# A minibinder against TsaB, change by change

The target was TsaB from Ponticaulis, the tRNA (adenosine(37)-N6)-threonylcarbamoyltransferase complex dimerization subunit type 1.

Target sequence: MITLGVHTAGGFCDVAILDGPRLIGHAREEMKRGHDARLPLLTQSAAQLAGIKLDQLDCVAVCVGPGSFTGIRVGVAFARGLALANSVQAVGVTSLEAMCADIAPDQSVLAVIPAKLRPPDQTFWSQQITGDETGDPTEEPLGSVLEIARQPLHLVTTSQGADILGAHISLSEVQVIDPTAESLARYSLKSGFKPRSPGPVYVREPDATPAKPLI

Starting binder: NEHIRRQIKAKEARVARLNREVTKVYVEGQGEPVRMEAEMKDLQKQIEKTLDEIVALEKELAQ

Co-folded model of the target and the binder:
């Protein structure tokens, strides 16, 4: 099973190629204006490293957000176009699900990542995850996340999220995982390539423009 | 081999342009899904062909 992971919702344009759970190719570049247009070149670099051609893919897994509005659209359009051209399935995975590839099937976690960074308006995107069954992402104030972090609930966050939370509380029970194209692809294998509902996951609406389906 | 480098740059620019068109076709084509998917598939095949041409030129440059 050869899976391409595509993650363009964050600070990187990130691609990974897995053979089953094993990473066989990878390419990543920092997200800059117009850099998302390099996604096909990065994917070719990862394929060359893996020693495969793109027509050998069995599935394309793509991050559907939450995150960069423009980055999500570019990533999903690319993944969908590639899947169509090679007659394979495209599967959507949230930024929060991408953090949870190694969570046991009977374990339940709340995944959180920073959304708004400036005090006092700091917020997190959050999603409840139990194996391959997931809630919808929501946006939570910092104060709400801090109350949850004090409870005996399994909380997963990014390095940046841990820095923010660690300024307020002890993090002895908080697991730190940064999402990647690799972890996203691995999560899709665990979930059995279940199609996500159409469209990007918009926890916060864009100014004046309603969310539209992407997949 | 400055001529080869110029060809690579031109083909990289073509790939970027085609990928922006894939995104545009996806976003704008929601009301015409059969046509949208056909256009996305065709654009992606053009991308893959152009990527193969870049790889071939890079191999020439390395010789």
């Amino acid at each position: 099973m050869i899976t391409l992971g595509v993650h363009t919702a964050g600070g990187f344009c990130d691609v990974a190629i897995l053979d089953g759970p094993r990473l066989i190719g990878h390419a990543r570049e920092e997200m800059k204006r117009g850099h998302d247009a390099r996604l096909p070149l990065l994917t070719q670099s990862a394929a060359q490293l893996a020693g495969i051609k793109l027509d050998q893919l069995d599935c394309v897994a793509v991050c559907v957000g939450p995150g960069s509005f423009t980055g999500i659209r570019v990533g999903v359009a690319f993944a969908r176009g590639l899947a169509l051209a090679n007659s394979v399935q495209a599967v959507g995975v949230t930024s929060l699900e991408a953090m949870c590839a190694d969570i046991a099937p009977d374990q339940s976690v709340l995944a959180v990542i920073p959304a708004k960074l400036r005090p006092p308006d700091q917020t997190f995107w959050s999603q409840q995850i139990t194996g391959d069954e997931t809630g919808d992402p929501t946006e939570e104030p910092l104060g709400s996340v801090l109350e949850i972090a004090r409870q005996p609930l399994h909380l997963v966050t990014t390095s940046q999220g841990a820095d923010i939370l660690g300024a307020h509380i002890s993090l002895s029970e908080v697991q730190v995982i940064d999402p990647t194209a690799e972890s996203l692809a691995r999560y899709s294998l665990k979930s059995g390539f279940k199609p996500r509902s159409p469209g990007p996951v918009y926890v916060r609406e864009p100014d004046a423009t309603p969310a539209k389906p992407l997949i | 081999n400055e001529h080869i480098r110029r060809q690579i740059k031109a083909k990289e620019a073509r790939v970027a342009r085609l990928n922006r068109e894939v995104t545009k076709v996806y976003v704008e084509g929601q009301g015409e899904p059969v046509r949208m998917e056909a256009e996305m598939k065709d654009l992606q095949k053009q991308i893959e062909k152009t990527l193969d041409e870049i790889v071939a030129l890079e191999k020439e440059l390395a010789q």

Every structure and binding effect here was computed, and none was measured.

## Helix 2 and the target's R80 to A85 stretch

The first mutant changed the binder's K to E at position 41, Q to A at 44 and L to G at 51. With these, it likely ranked far below the baseline, our starting design. Binder K41 had touched target L84 and A85, binder Q44 target G81, L82 and A85, and binder L51 target P40, L41 and Q44. No reliable complex emerged, perhaps because shorter side chains sacrificed packing and glycine loosened helix 2.

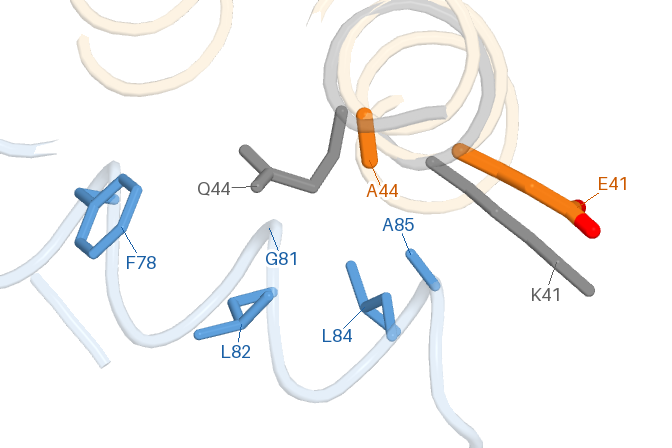
Q to A at 44 and K to E at 41, overlaid near target G81, L82, L84 and A85, with old side chains gray, new ones orange and target residues blue. Only one of the repeated predictions is pictured each time, with dashes for its possible hydrogen bonds; the discussion ignores those that don't recur across predictions.

Next came E to K at position 37, alone. So here was the deal: it was predicted to bind far worse. Binder E37 had formed a salt bridge with target R80 and leaned on L84. The mutant could not be placed confidently, and in this background, facing arginine with another positive charge was plausibly the cost.

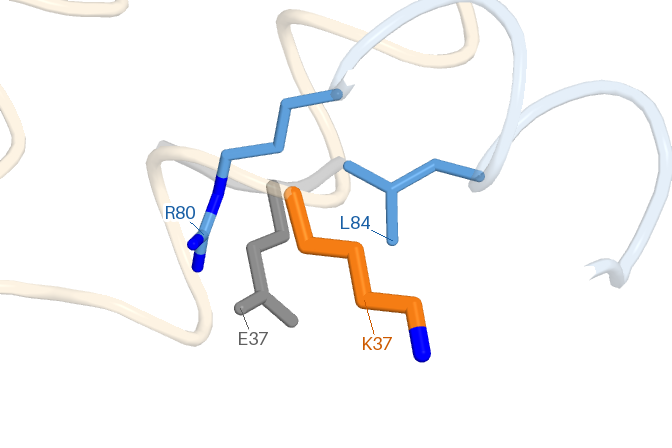
E to K at 37, overlaid near target R80 and L84.

## The binding faces of both helices

Then came Y to F at position 26 with I to Q at 47. Per the model, these probably impaired recognition. On helix 1, binder Y26 had rested against target V76, A77 and R80 and hydrogen-bonded to the I215 backbone, while binder I47 touched target P40. Losing the hydroxyl or the nonpolar contact could have mattered, but the new geometry was uncertain.

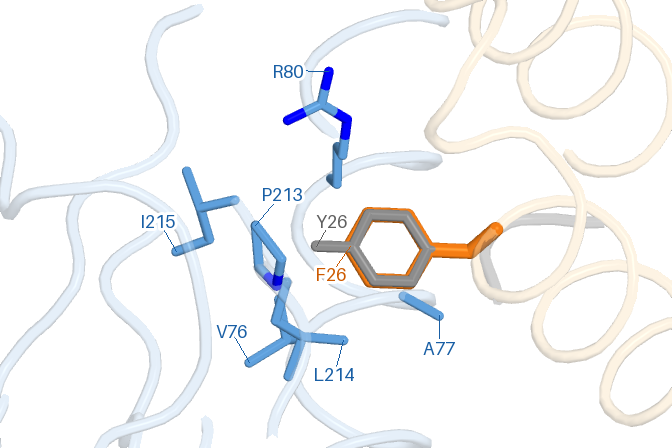
Y to F at 26, overlaid near target V76, A77, R80 and I215.

With V to W at position 15, Y to S at 26 and V to I at 55, the binder likely ranked far below the baseline. Binder V15 had met target P40 and L41, and binder V55 target Q44. Without a dependable structure, we could only suspect that tryptophan crowded its site or that serine was too small to replace the ring.

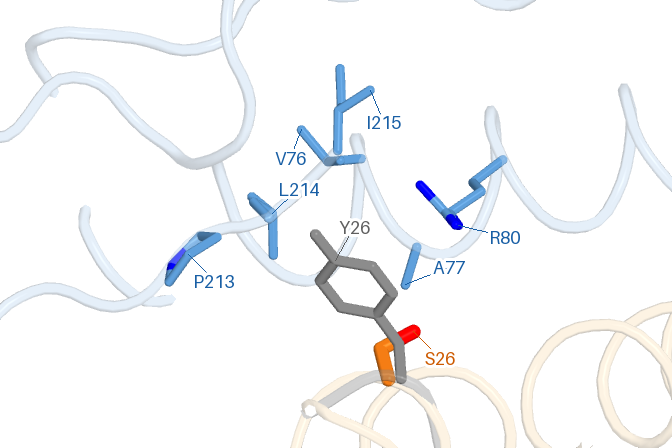
Y to S at 26, overlaid near target V76, A77, R80 and I215.

Another mutant combined N to L at position 19, M to W at 40 and V to E at 55. The deal here was much weaker predicted binding. Binder N19 had touched target P40, and binder M40 had lain across target A77, R80 and G81. Tryptophan may have been too bulky so near the target's helix, though no convincing arrangement emerged to separate the changes.

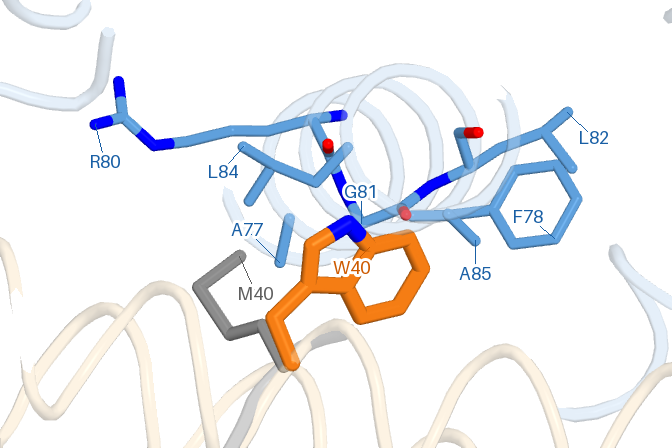
M to W at 40, overlaid near target A77, R80 and G81.

Next were V to P at position 15, M to Y at 36 and K to W at 41. Per the model, they probably impaired recognition severely. Binder M36 had only grazed target R80, whereas binder V15 and K41 had lain against target L41 and L84, respectively. The new complex was unresolved; proline, which lacks the backbone hydrogen a helix needs, was one suspect.

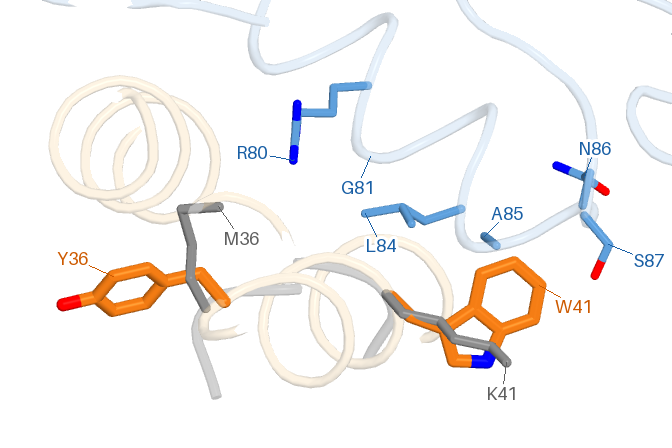
K to W at 41 and M to Y at 36, overlaid near target R80, L84 and A85.

With Y to L at position 26 and Q to S at 44, the binder likely fell far below the baseline. It found no trustworthy placement. Both side chains had shrunk, so they may have covered less of the target around A77 and G81.

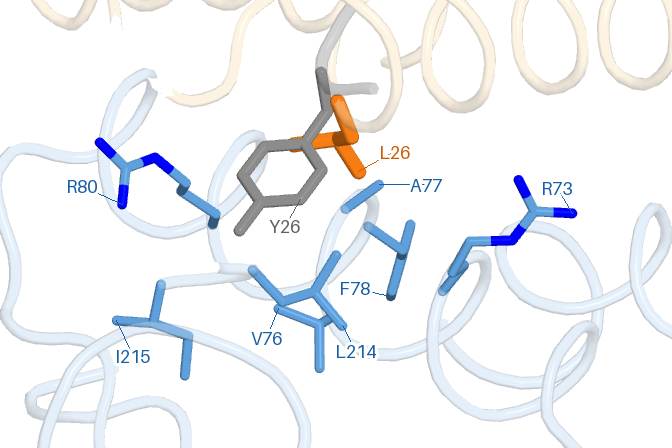
Y to L at 26, overlaid near target V76, A77 and R80.

Then we had K to W at position 45, and the story was far worse computed binding. Binder K45 had merely brushed target A85, and the mutant had no clear binding mode. The contacts did not explain so large a loss.

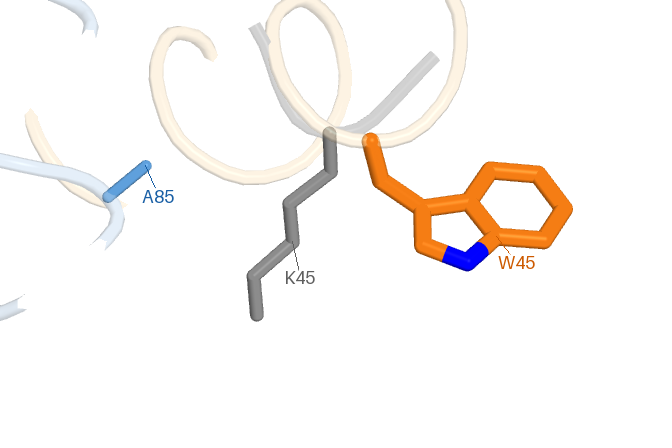
K to W at 45, beside target A85.

## Around target R73 and R80

The next mutant carried V to E at position 27, E to K at 37 and E to Q at 58. Per the model, these probably enhanced recognition greatly, and this became the baseline. Binder V27 had scarcely reached target R73, but E27 lay against it and formed a salt bridge. Binder K37 hydrogen-bonded to target S87 in place of the old R80 bridge, and position 58 had no steady contact before or after. Binder M36 and M40 gained target L84, while M40 lost A77 and R80.

Remember that E to K at 37 had been very costly alone. Its companions altered the result, though this mutant could not tell us which mattered.

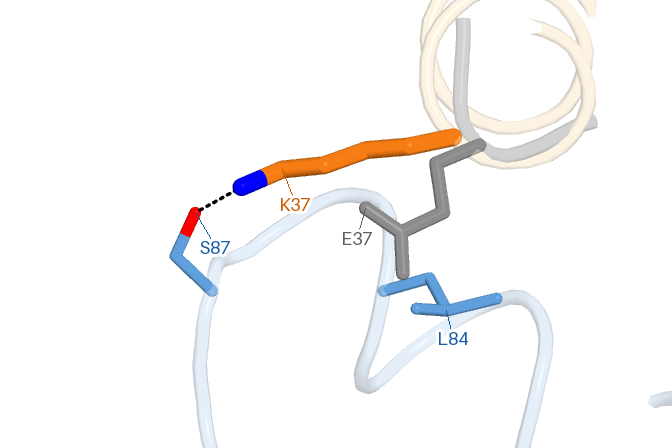
E to K at 37, with the old binder overlaid on the new pose, near target L84 and S87.

With Y to Q at position 26, the binder likely ranked far below this new baseline. Glutamine kept target A77 and R80 but lost V76, and binder K37 lost its bond to target S87. This lone change suggested that the broad aromatic ring supplied packing that a flexible polar chain could not.

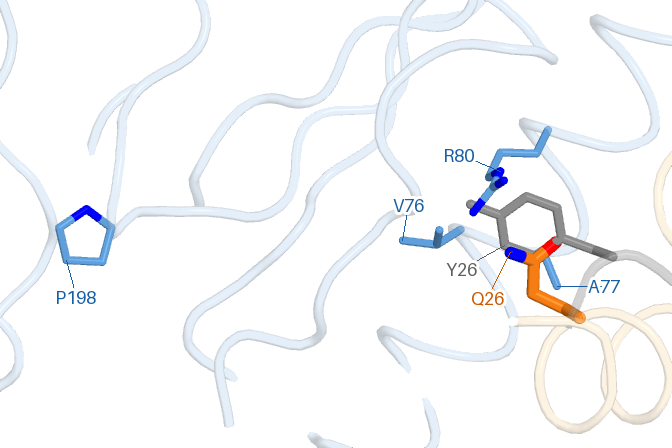
Y to Q at 26, near target V76, A77, R80 and P198.

## The patch at target P40 and L41

Next came E to D at position 12, V to M at 15 and N to D at 19. Here was the deal: binding was expected to be far worse. Binder E12 had touched target L41, binder V15 and N19 had touched target P40, and N19 had hydrogen-bonded to the backbone of target D36. No credible complex remained. Aspartate cannot donate a hydrogen bond as asparagine can, and might also have repelled D36.

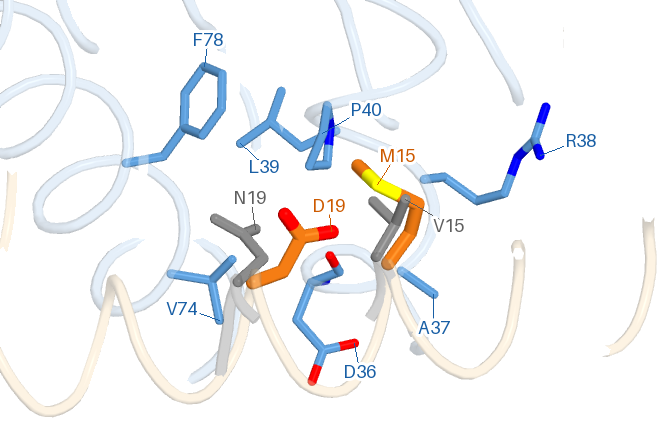
N to D at 19 and V to M at 15, overlaid near target D36, A37 and P40.

Per the model, L to V at position 51 probably impaired recognition. Leucine had spanned target P40, L41 and Q44; valine missed P40, although binder I47 picked it up. The site seemed to reward leucine's longer nonpolar reach.

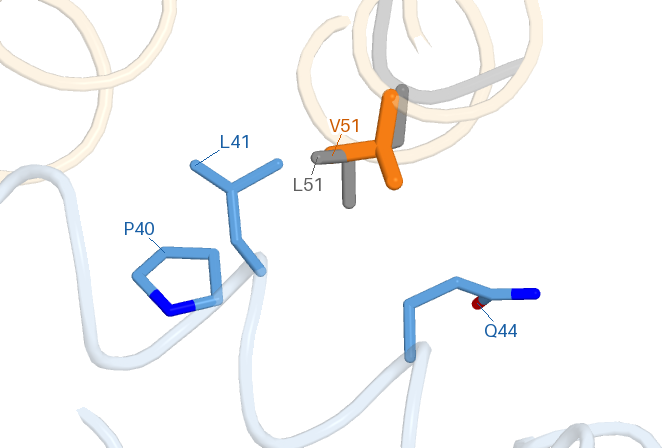
L to V at 51, near target P40, L41 and Q44.

With L to K at position 51 and V to I at 55, the binder likely landed far below the baseline. It sat differently, with K51 just skimming target H26 and I55 lacking valine's faint contacts with target Q44 and Q48. A charge probably suited the nonpolar P40 and L41 patch poorly.

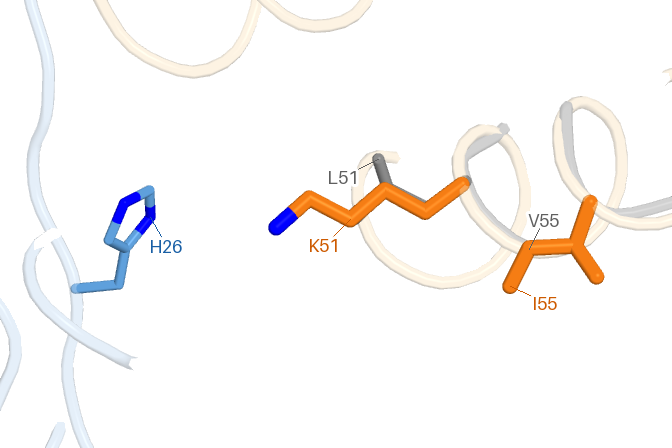
L to K at 51 and V to I at 55, with the old binder overlaid on the new pose, near target H26.

## Across the site, from target R73 to L54

Then came E back to V at position 27, with D to E at 52. The deal this time was better predicted binding, and both changes entered the baseline. Binder V27 still touched target R73, without the salt bridge, while position 52 lost its glancing contact with target Q44. Binder V22 and M40 regained target A77, and binder T23 moved from target A77 to V74, though binder K37 lost target S87. That repacking may have helped; evidently the R73 bridge was dispensable.

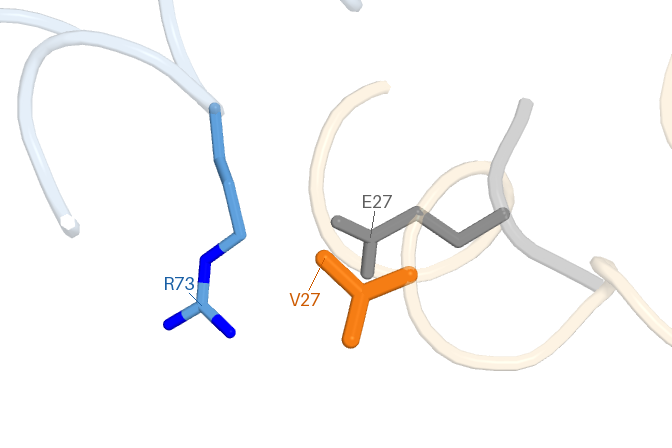
E to V at 27, beside target R73.

Next were E to P at position 12, Y to F at 26 and Q to H at 44. Per the model, they probably weakened recognition. Binder P12 kept target L41, and binder F26 kept target V76, A77, R80 and P200. Binder H44 even added target F78 and a hydrogen bond to the L82 backbone. The contacts did not explain the loss, though proline might have strained helix 1.

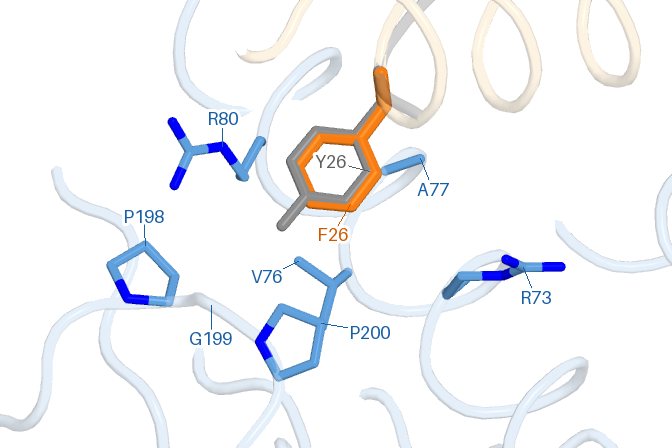
Y to F at 26, near target V76, A77, R80 and P200.

With A to G at position 16 and V to I at 27, the binder likely ranked alongside the baseline, which we kept. Glycine retained only a trace of alanine's contact with target A37, and isoleucine met target R73 as valine had. Either both changes were mild or their effects cancelled.

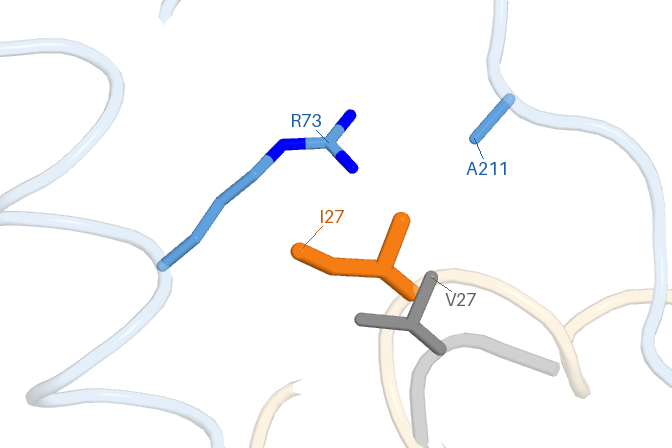
V to I at 27, near target R73 and A211.

Then we had E to L at position 48. So here was the deal: it was predicted to bind better, and it was carried forward. Glutamate had touched target L54 and hydrogen-bonded to N86. Leucine gave up that bond but nestled against both target L54 and L82, while binder Q44 gained target F78. A nonpolar side chain apparently suited these leucines better than a charged one.

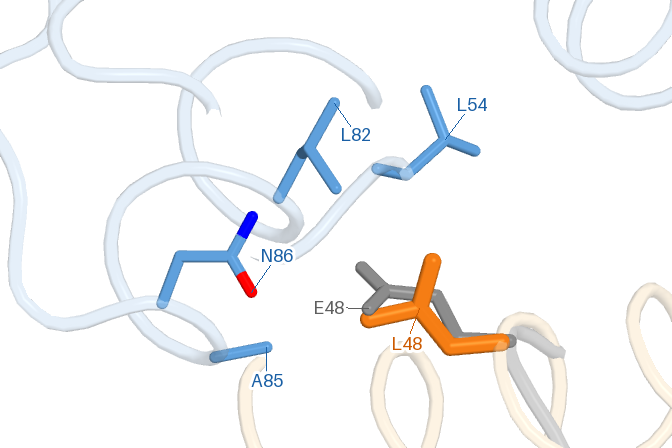
E to L at 48, near target L54, L82, A85 and N86.

## The whole interface

That mutant was the best overall, predicted to bind far better than the start, with a confidently modelled interface. It kept E to K at position 37, E to L at 48, D to E at 52 and E to Q at 58.

Final binder: NEHIRRQIKAKEARVARLNREVTKVYVEGQGEPVRMKAEMKDLQKQILKTLEEIVALQKELAQ

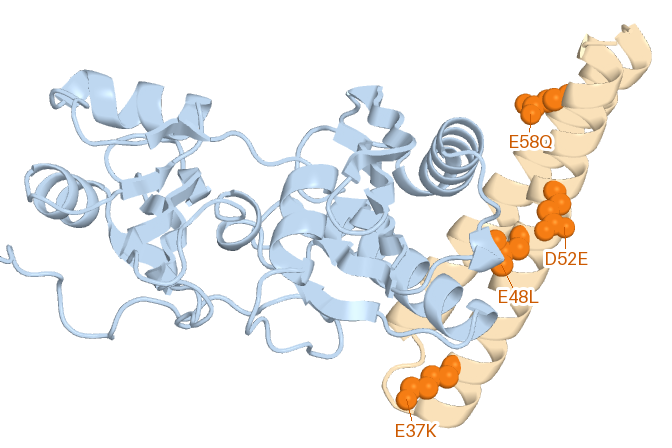
The final complex, with the target pale blue, the binder pale orange and side chains that differ from the start as orange spheres.

So what did this target want? Most clearly, the predictions favored nonpolar packing: an aromatic ring at binder position 26 against target V76, A77 and R80, leucine at 48 against target L54 and L82, and leucine at 51 over target P40 and L41.

They also favored keeping the binder's compact V15 on target P40, its N19 amide at the target's D36 backbone, and its long M40, K41 and Q44 along target A77 to A85, although these were only changed in combinations.

Charge pairing was a less dependable guide. Binder K37 and E52 ended up near like charges, target R80 and D55, and K37 was favored only in designs that also carried Q58, which finally hydrogen-bonded to target Q48.

The predictions argued against removing the ring at binder position 26, shortening position 51 or putting tryptophan at 45 and, less directly, against a charge at 51 or proline within helix 1.